# Designing a nanobody against a Rhodomicrobium response regulator receiver

A surface that mixes oily and acidic side chains poses a chemical problem: a binder must bury hydrocarbon without leaving nearby carboxylates stripped of both water and partners. The largely helical site on this Rhodomicrobium response regulator receiver is such a surface. Every structure and outcome here is computed, not measured.

Target: MRASLPTEPASERDDLKAENPIEGVRVFFVEDEVLVAMLMEDFLEELGCVVAASAHRVGAALQKIEQVKFDVAVLDINVAGETVTPVAEELERRSIPFIFASGYCGNVLDDRFAGRPLLIKPFGQADLAAALLKALAKPAE

Starting nanobody: QVQLQESGGGLVQAGGSLRLSCAASGNTYNILVFGWYRQAPGKEREFVAAIIGDYRTKYADSVKGRFTISRDNAKNTVYLQMNSLKPEDTAVYYCASELPRYWGQGTQVTVSS

Predicted complex (target, then binder):
């Protein structure tokens, strides 16, 4: 029995355990608004992710990246009036995958980040999961 | 395109209770999170409480155990039950949602000592 077709019991069990490929993924996110951050936390928990940390300012985010281990990040493009670019640059240097979230369609991203997944607010739980999986499948750099 | 209207504020003695209401109208089908903020004279607006759907809540440390947020989806109304009120709870209370800039007009709560 194969993984795509049941060929062996062990392969089937591995496929079944991969049924939720985002289970246990440690997520860091940057969001300055409390209600939006709370919603993000709820979505991630319902997807089976672990909220590793969050930050509401660019400076705090840079400190958290040094202190906390995580697998992927979600970056709000507009964080309390600051661009999130320094955080994105640091994640690139560390080869940590990330996605963007925005209330603005496409007009604030540096072209260098054009290949990263982008979520336009408001987005649903399924959209978040798909973007995270896309980022995890194509590591930064 | 969402309007929020607070009500239920007033003058109350320390140790008393008030229940604030936030009526939401307009296109509310995508609003998952409601919250309450407050602003005392001369201070910055601060977070008080939030509710996701009907079940998950978060509170500022200063109000935990005294305030309860709840939601009636049939009426599109969010409530803040405020018990054991203290003079430092005196503020204008604002309802908000997770969508940008959907603040209500505010309702004054004054707690006399």
């Amino acid at each position: 029995m194969r993984a795509s077709l049941p060929t062996e019991p062990a392969s089937e069990r591995d496929d079944l355990k991969a049924e939720n490929p985002i289970e246990g993924v440690r997520v860091f996110f940057v969001e300055d608004e409390v209600l939006v951050a709370m919603l993000m936390e709820d979505f991630l928990e319902e997807l089976g992710c672990v909220v590793a940390a969050s930050a509401h300012r660019v400076g705090a985010a840079l400190q958290k990246i040094e202190q906390v281990k995580f697998d992927v990040a979600v970056l709000d493009i507009n964080v309390a009036g600051e661009t999130v670019t320094p955080v994105a640059e640091e994640l690139e240097r560390r080869s940590i995958p990330f996605i963007f979230a925005s209330g603005y369609c496409g007009n604030v991203l540096d072209d260098r980040f054009a290949g990263r997944p982008l979520l336009i607010k408001p987005f649903g739980q399924a959209d978040l999961a798909a973007a995270l999986l896309k980022a995890l499948a194509k590591p930064a750099e | 395109q969402v309007q929020l209207q607070e009500s239920g504020g007033g003058l109350v003695q320390a140790g008393g209770s008030l229940r604030l209401s936030c009526a939401a109208s307009g296109n509310t089908y995508n609003i998952l999170v409601f919250g309450w903020y407050r602003q005392a004279p001369g201070k910055e607006r601060e977070f008080v409480a939030a509710i996701i759907g009907d079940y998950r809540t978060k509170y500022a440390d200063s109000v935990k155990g005294r305030f309860t947020i709840s939601r009636d989806n049939a009426k599109n109304t969010v409530y803040l039950q405020m018990n054991s009120l203290k003079p430092e709870d005196t503020a204008v209370y604002y309802c908000a949602s997770e969508l940008p800039r959907y603040w209500g007009q505010g309702t004054q709560v004054t707690v006399s000592s």

Numbering runs sequentially along each chain, without an antibody scheme. Changes are always in the binder, and each variant is built from the current lead, initially the starting nanobody.

## CDR1, CDR2 and the helix face

At the outset, binder Leu32 and Val33 in CDR1 cover target Leu35, Leu39 and Phe43 between them. In CDR2, binder Ala50, Ile52 and Lys58 surround target Met38, while Tyr55 and Arg56 engage the target's acids.

The first variant changes phenylalanine 34 to methionine, glycine 35 to asparagine, isoleucine 52 to valine and alanine 96 to serine. The predicted verdict is strongly destabilizing for binding. Binder Ile52 lies against target Met38 and Asp42, while the other original residues only graze target Leu35. No reliable pose emerges to show which change matters.

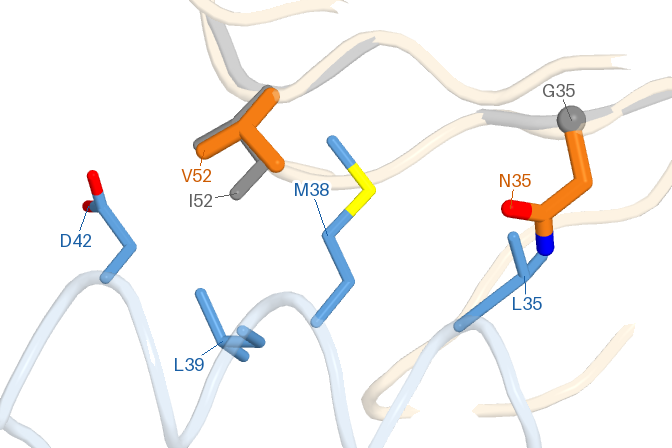
Isoleucine 52 to valine and glycine 35 to asparagine near target Leu35, Met38 and Asp42, with old side chains gray, new ones orange and target residues blue. Dashes in these pictures mark polar contacts in a single prediction; only those that persist from model to model count as bonds in the text.

Changing leucine 32 to isoleucine, valine 33 to serine, isoleucine 52 to asparagine and tyrosine 55 to leucine is predicted to reduce affinity relative to the current lead. Binder Asn52 hydrogen-bonds to target Asp42, but the tyrosine's bonds to target Asp42 and Glu46 disappear. Binder Ile32 misses target Phe43, and Ser33 only brushes target Leu35 and Leu39. The losses apparently outweigh the gains.

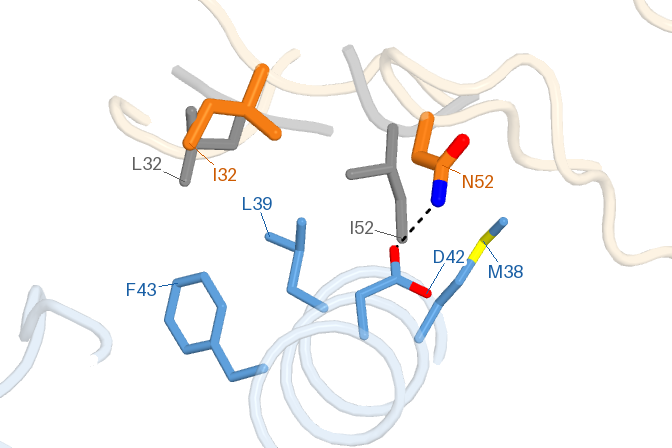
Isoleucine 52 to asparagine and leucine 32 to isoleucine, with target Met38, Leu39, Asp42 and Phe43.

The variant with tyrosine 55 to glycine and lysine 58 to tyrosine is strongly affinity-reducing in the model. It removes a hydrogen-bonding hydroxyl and replaces the flexible cation over target Met38 with a ring. Either could matter, as the pose is unresolved.

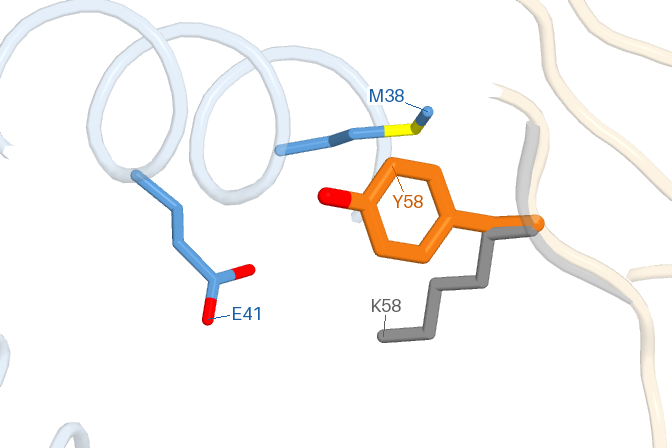
Lysine 58 to tyrosine, overlaid on the earlier pose near target Met38 and Glu41.

With leucine 32 to histidine and glycine 35 to valine, predicted binding drops sharply. No dependable pose results. Histidine is a more polar neighbor for target Leu39 and Phe43, and valine may crowd the space between the binder's Gly35 and the target's Leu35.

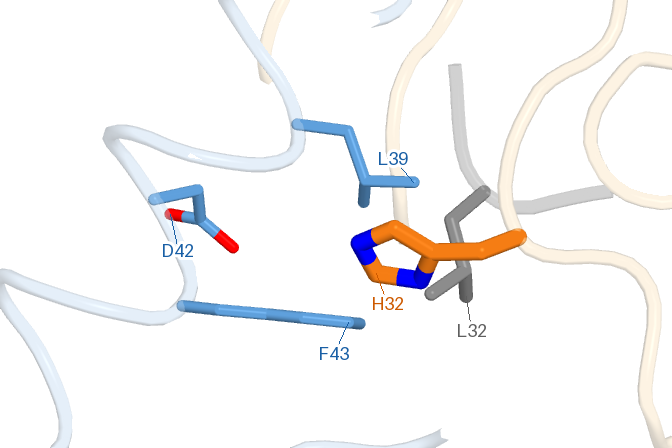
Leucine 32 to histidine, with target Leu39, Asp42 and Phe43.

Once we change leucine 32 to tyrosine, isoleucine 52 to tryptophan, arginine 56 to glycine and serine 97 to glutamate, the binder is expected to grip about as tightly as the current lead. The pose shifts: binder Tyr32 reaches target Lys121 and Pro122, while Trp52 spreads across target Val36, Leu39, Phe43 and Phe123, hydrogen-bonding to the Phe123 backbone. This aromatic burial may offset the arginine's lost salt bridges. The variant is not kept.

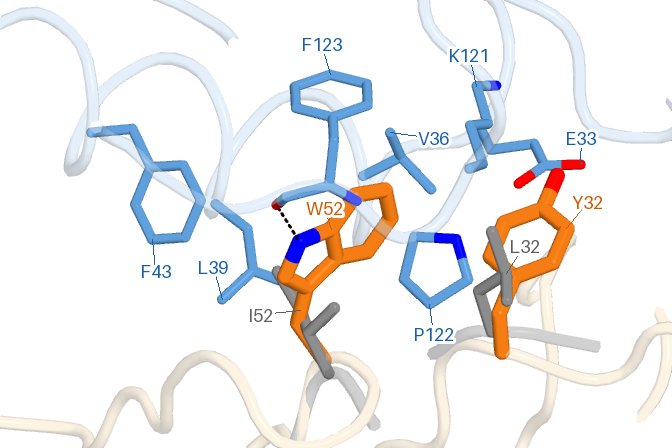
Isoleucine 52 to tryptophan and leucine 32 to tyrosine, with the old binder overlaid on the new pose near target Leu39, Pro122 and Phe123.

Next come isoleucine 51 to phenylalanine, isoleucine 52 to arginine and lysine 58 to valine. Together they are computed to destabilize binding severely. Binder Ile51 has no lasting target contact, but the other changes both disturb the cover over target Met38. Without a credible pose, the cause stays open.

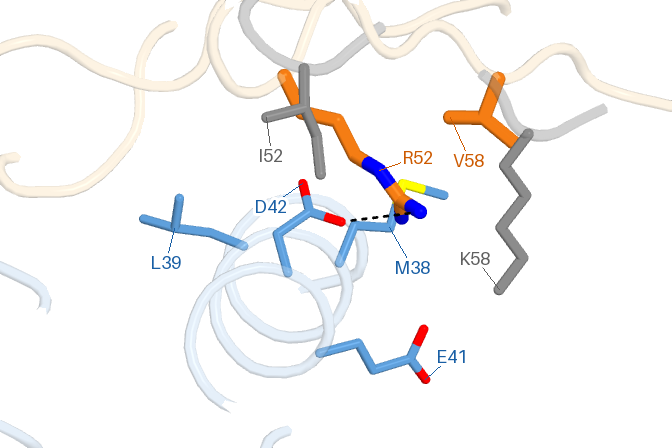
Isoleucine 52 to arginine and lysine 58 to valine, with target Met38, Glu41 and Asp42.

Against the current lead, leucine 32 to serine, isoleucine 51 to methionine, isoleucine 52 to leucine and serine 97 to methionine are predicted to lower affinity. Binder Ser32 loses target Phe43 and scarcely reaches Leu39, while binder Leu52 keeps target Asp42 but loses Met38. The new methionines make only glancing contact, so thinner packing is a plausible explanation.

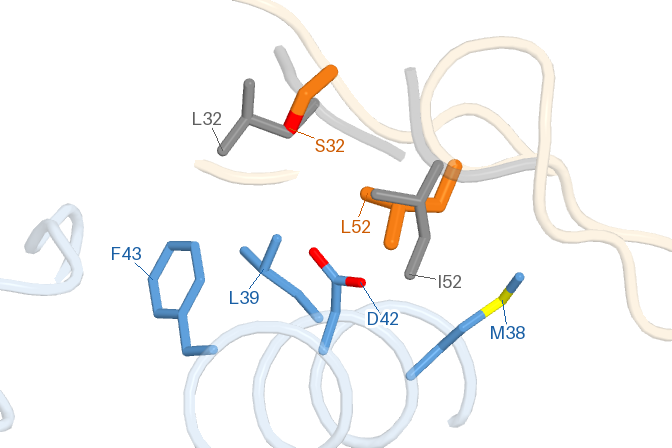
Isoleucine 52 to leucine and leucine 32 to serine, with target Met38, Leu39, Asp42 and Phe43.

## The binder's sheet and the acidic rim

Combining leucine 32 to serine, glycine 35 to methionine and alanine 50 to proline gives a strongly affinity-reducing variant, by prediction. The model finds no convincing pose. Methionine adds bulk near target Leu35, and proline, lacking an amide hydrogen, may distort the binder strand facing target Met38.

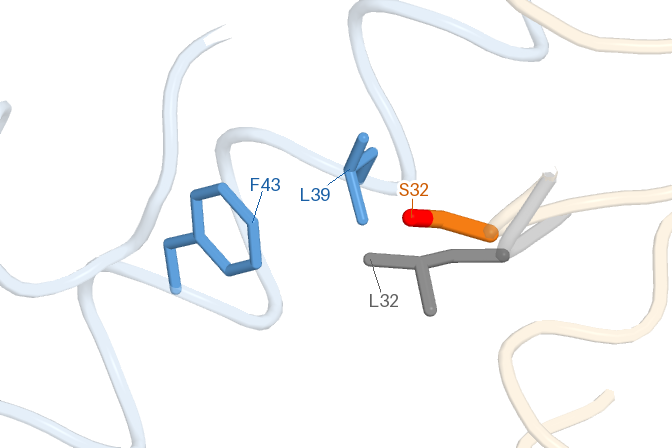
Leucine 32 to serine, overlaid on the earlier pose near target Leu39 and Phe43.

We try glycine 35 to glutamate with threonine 57 to isoleucine, and modelled binding falls steeply. Binder Thr57 only skims target Met38, while the glutamate would put a charge near oily target Leu35. That mismatch is an inference, since the pose is uncertain.

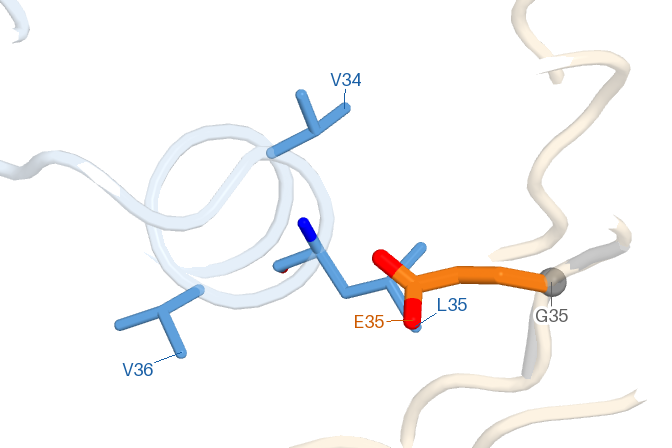
Glycine 35 to glutamate, overlaid on the earlier pose near target Val34, Leu35 and Val36.

After leucine 32 to arginine, isoleucine 52 to serine and lysine 58 to arginine, the binder is expected to grip more tightly than the current lead. Binder Arg32 retains the leucine's contacts with target Leu39 and Phe43 and adds a salt bridge to Glu46. Binder Arg58 covers target Val34 and Met38 and pairs with Glu41, while Ser52 makes little contact. Arginine's hydrocarbon stem and charged tip seem suited to this oily, acidic boundary. This variant becomes the current lead.

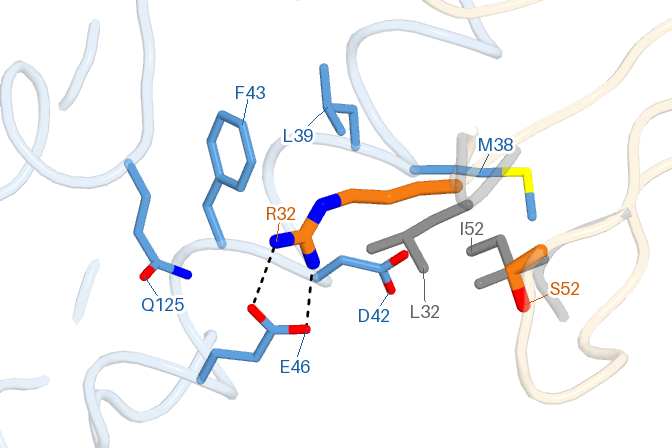
Leucine 32 to arginine and isoleucine 52 to serine, with the old binder overlaid on the new pose near target Met38, Leu39, Phe43 and Glu46.

## CDR3 and the target's Lys121–Phe123 loop

Now consider phenylalanine 34 to isoleucine, alanine 50 to leucine, serine 97 to proline and leucine 99 to threonine. The computed verdict is heavily destabilizing for binding. The original residues contact the target lightly at most, and no reliable pose emerges. Crowding near target Met38 or a proline-strained CDR3 could be responsible.

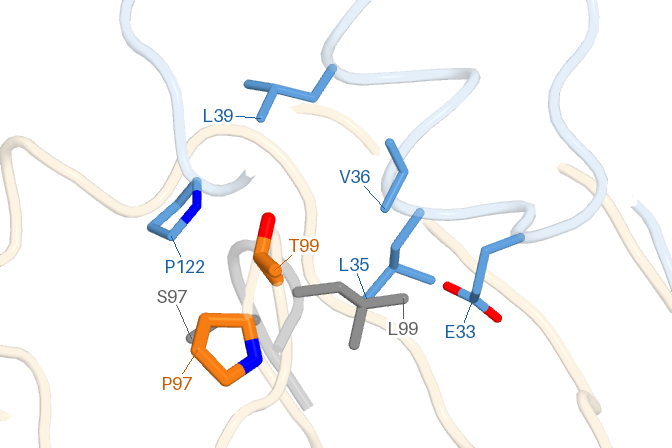
Leucine 99 to threonine and serine 97 to proline, overlaid on the earlier pose near target Leu35, Leu39 and Pro122.

Glycine 35 to isoleucine with leucine 99 to histidine is predicted to reduce affinity greatly. The pose is again unresolved. Binder Leu99 has no persistent contact to lose, so suspicion falls on the added bulk facing target Leu35.

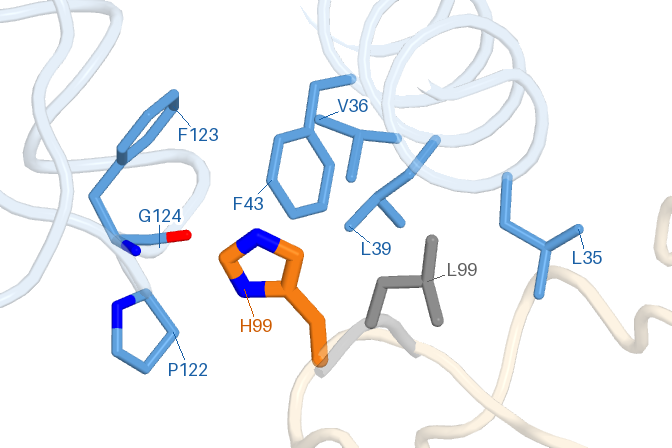
Leucine 99 to histidine, overlaid on the earlier pose near target Val36, Leu39 and Phe123.

The variant with isoleucine 31 to valine and leucine 99 to phenylalanine is affinity-enhancing in the modelled complex. Binder position 31 stays clear of the target, but Phe99 settles among target Val36, Leu39, Lys121, Pro122 and Phe123. The broad ring probably fills a patch that leucine leaves open, though the changes are not tested separately. Both enter the current lead.

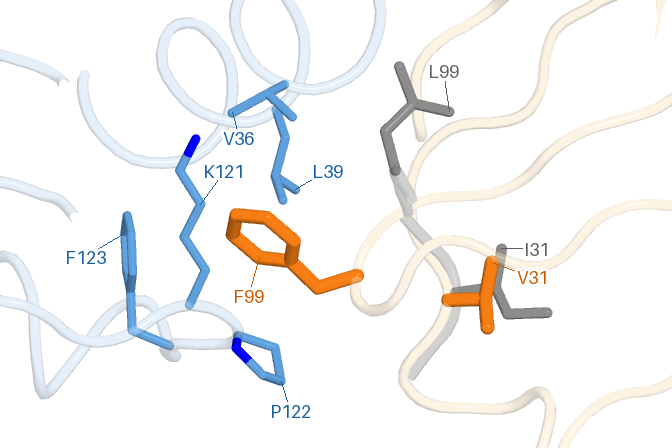
Leucine 99 to phenylalanine and isoleucine 31 to valine, with the old binder overlaid on the new pose near target Val36, Leu39, Pro122 and Phe123.

With arginine 56 to serine, arginine 58 to phenylalanine and phenylalanine 99 to isoleucine, predicted binding drops a long way. Binder Ser56 forfeits salt bridges to target Asp42 and Glu45, binder Phe58 loses target Met38, and binder Ile99 leaves the ring's patch unoccupied. All may contribute.

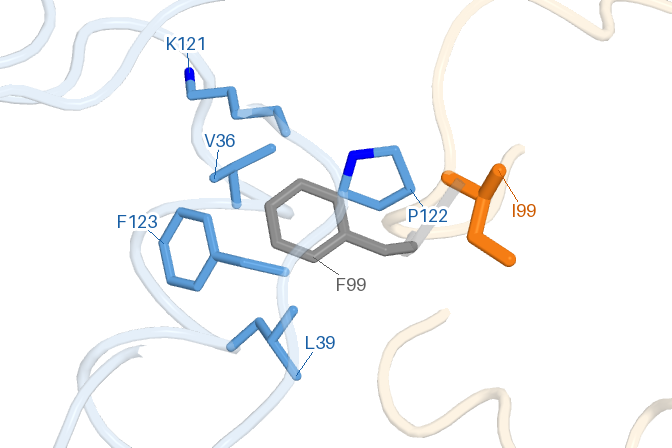
Phenylalanine 99 to isoleucine, with target Val36, Leu39, Lys121, Pro122 and Phe123.

Once serine 52 to leucine, tyrosine 55 to glycine, glutamate 98 to asparagine and arginine 101 to glutamate are made, the binder is predicted to hold more tightly than the current lead. Binder Leu52 restores packing against target Met38 and Asp42, and Tyr55 by now has no stable contact to give up. Binder Asn98 removes a like charge near target Glu33 and rests against Leu39. Binder Glu101 trades a salt bridge with target Glu33 for contact with Pro122, while binder Arg32 gains bonds to target Asp42 and Gln125. Fuller packing and less repulsion may explain the gain, and all these changes carry forward.

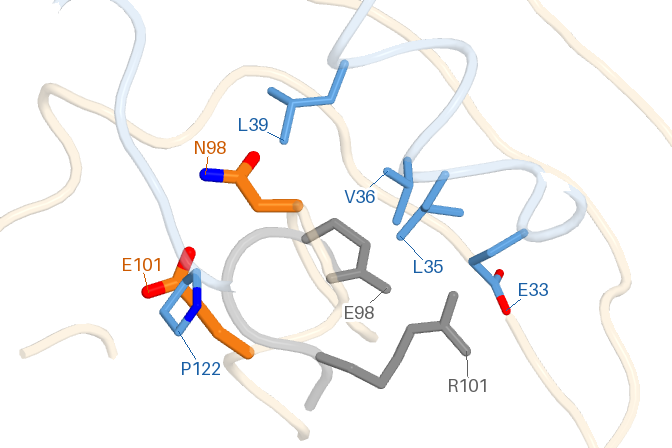
Glutamate 98 to asparagine and arginine 101 to glutamate, with target Glu33, Leu39 and Pro122.

For arginine 32 to alanine, serine 97 to tyrosine and glutamate 101 to asparagine, the predicted verdict is neutral for binding. Binder Ala32 gives up the arginine's polar bonds and most of its packing, Tyr97 only grazes target Leu35, and Asn101 leaves target Pro122. Repulsion between binder Asp54 and target Asp42 disappears, but the contacts do not fully explain the tie. The current lead stays.

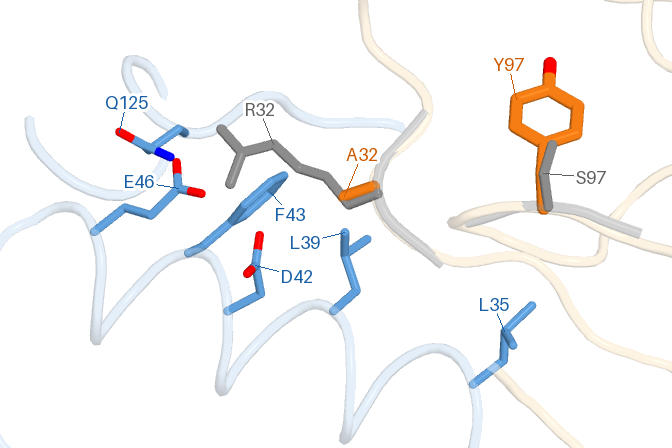
Arginine 32 to alanine and serine 97 to tyrosine, with target Leu35, Leu39, Asp42 and Glu46.

## The whole interface

The best design is the lead that introduced Leu52, Gly55, Asn98 and Glu101. It is predicted to bind far better than the start, with a confidently modelled interface.

Final nanobody: QVQLQESGGGLVQAGGSLRLSCAASGNTYNVRVFGWYRQAPGKEREFVAAILGDGRTRYADSVKGRFTISRDNAKNTVYLQMNSLKPEDTAVYYCASNFPEYWGQGTQVTVSS

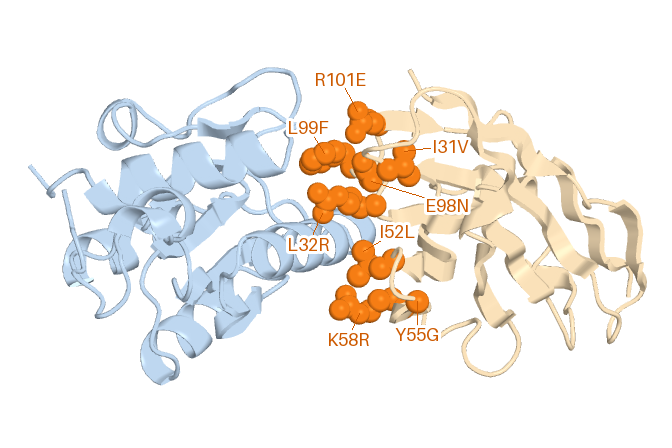
The final complex, with the target pale blue, the binder pale orange and side chains differing from the start as orange spheres.

The predictions favor hydrophobic cover over target Val34, Leu35, Met38 and Leu39, supplied by binder Val33, Tyr37, Phe47, Ala50 and Leu52. They also favor phenylalanine at binder position 99, reaching the patch between target Val36 and Phe123.

At the acidic rim they favor long cations, with binder Arg56 facing target Glu45 and binder Arg58 facing target Glu41. Binder Arg32 fits beside target Asp42 and Glu46, although the alanine variant suggests it is dispensable.

The predictions argue against enlarging binder Gly35, putting leucine or proline at position 50, or removing the charge at 58, and they suggest keeping acids away from target Glu33. Each caution rests on variants with several changes, so none is isolated.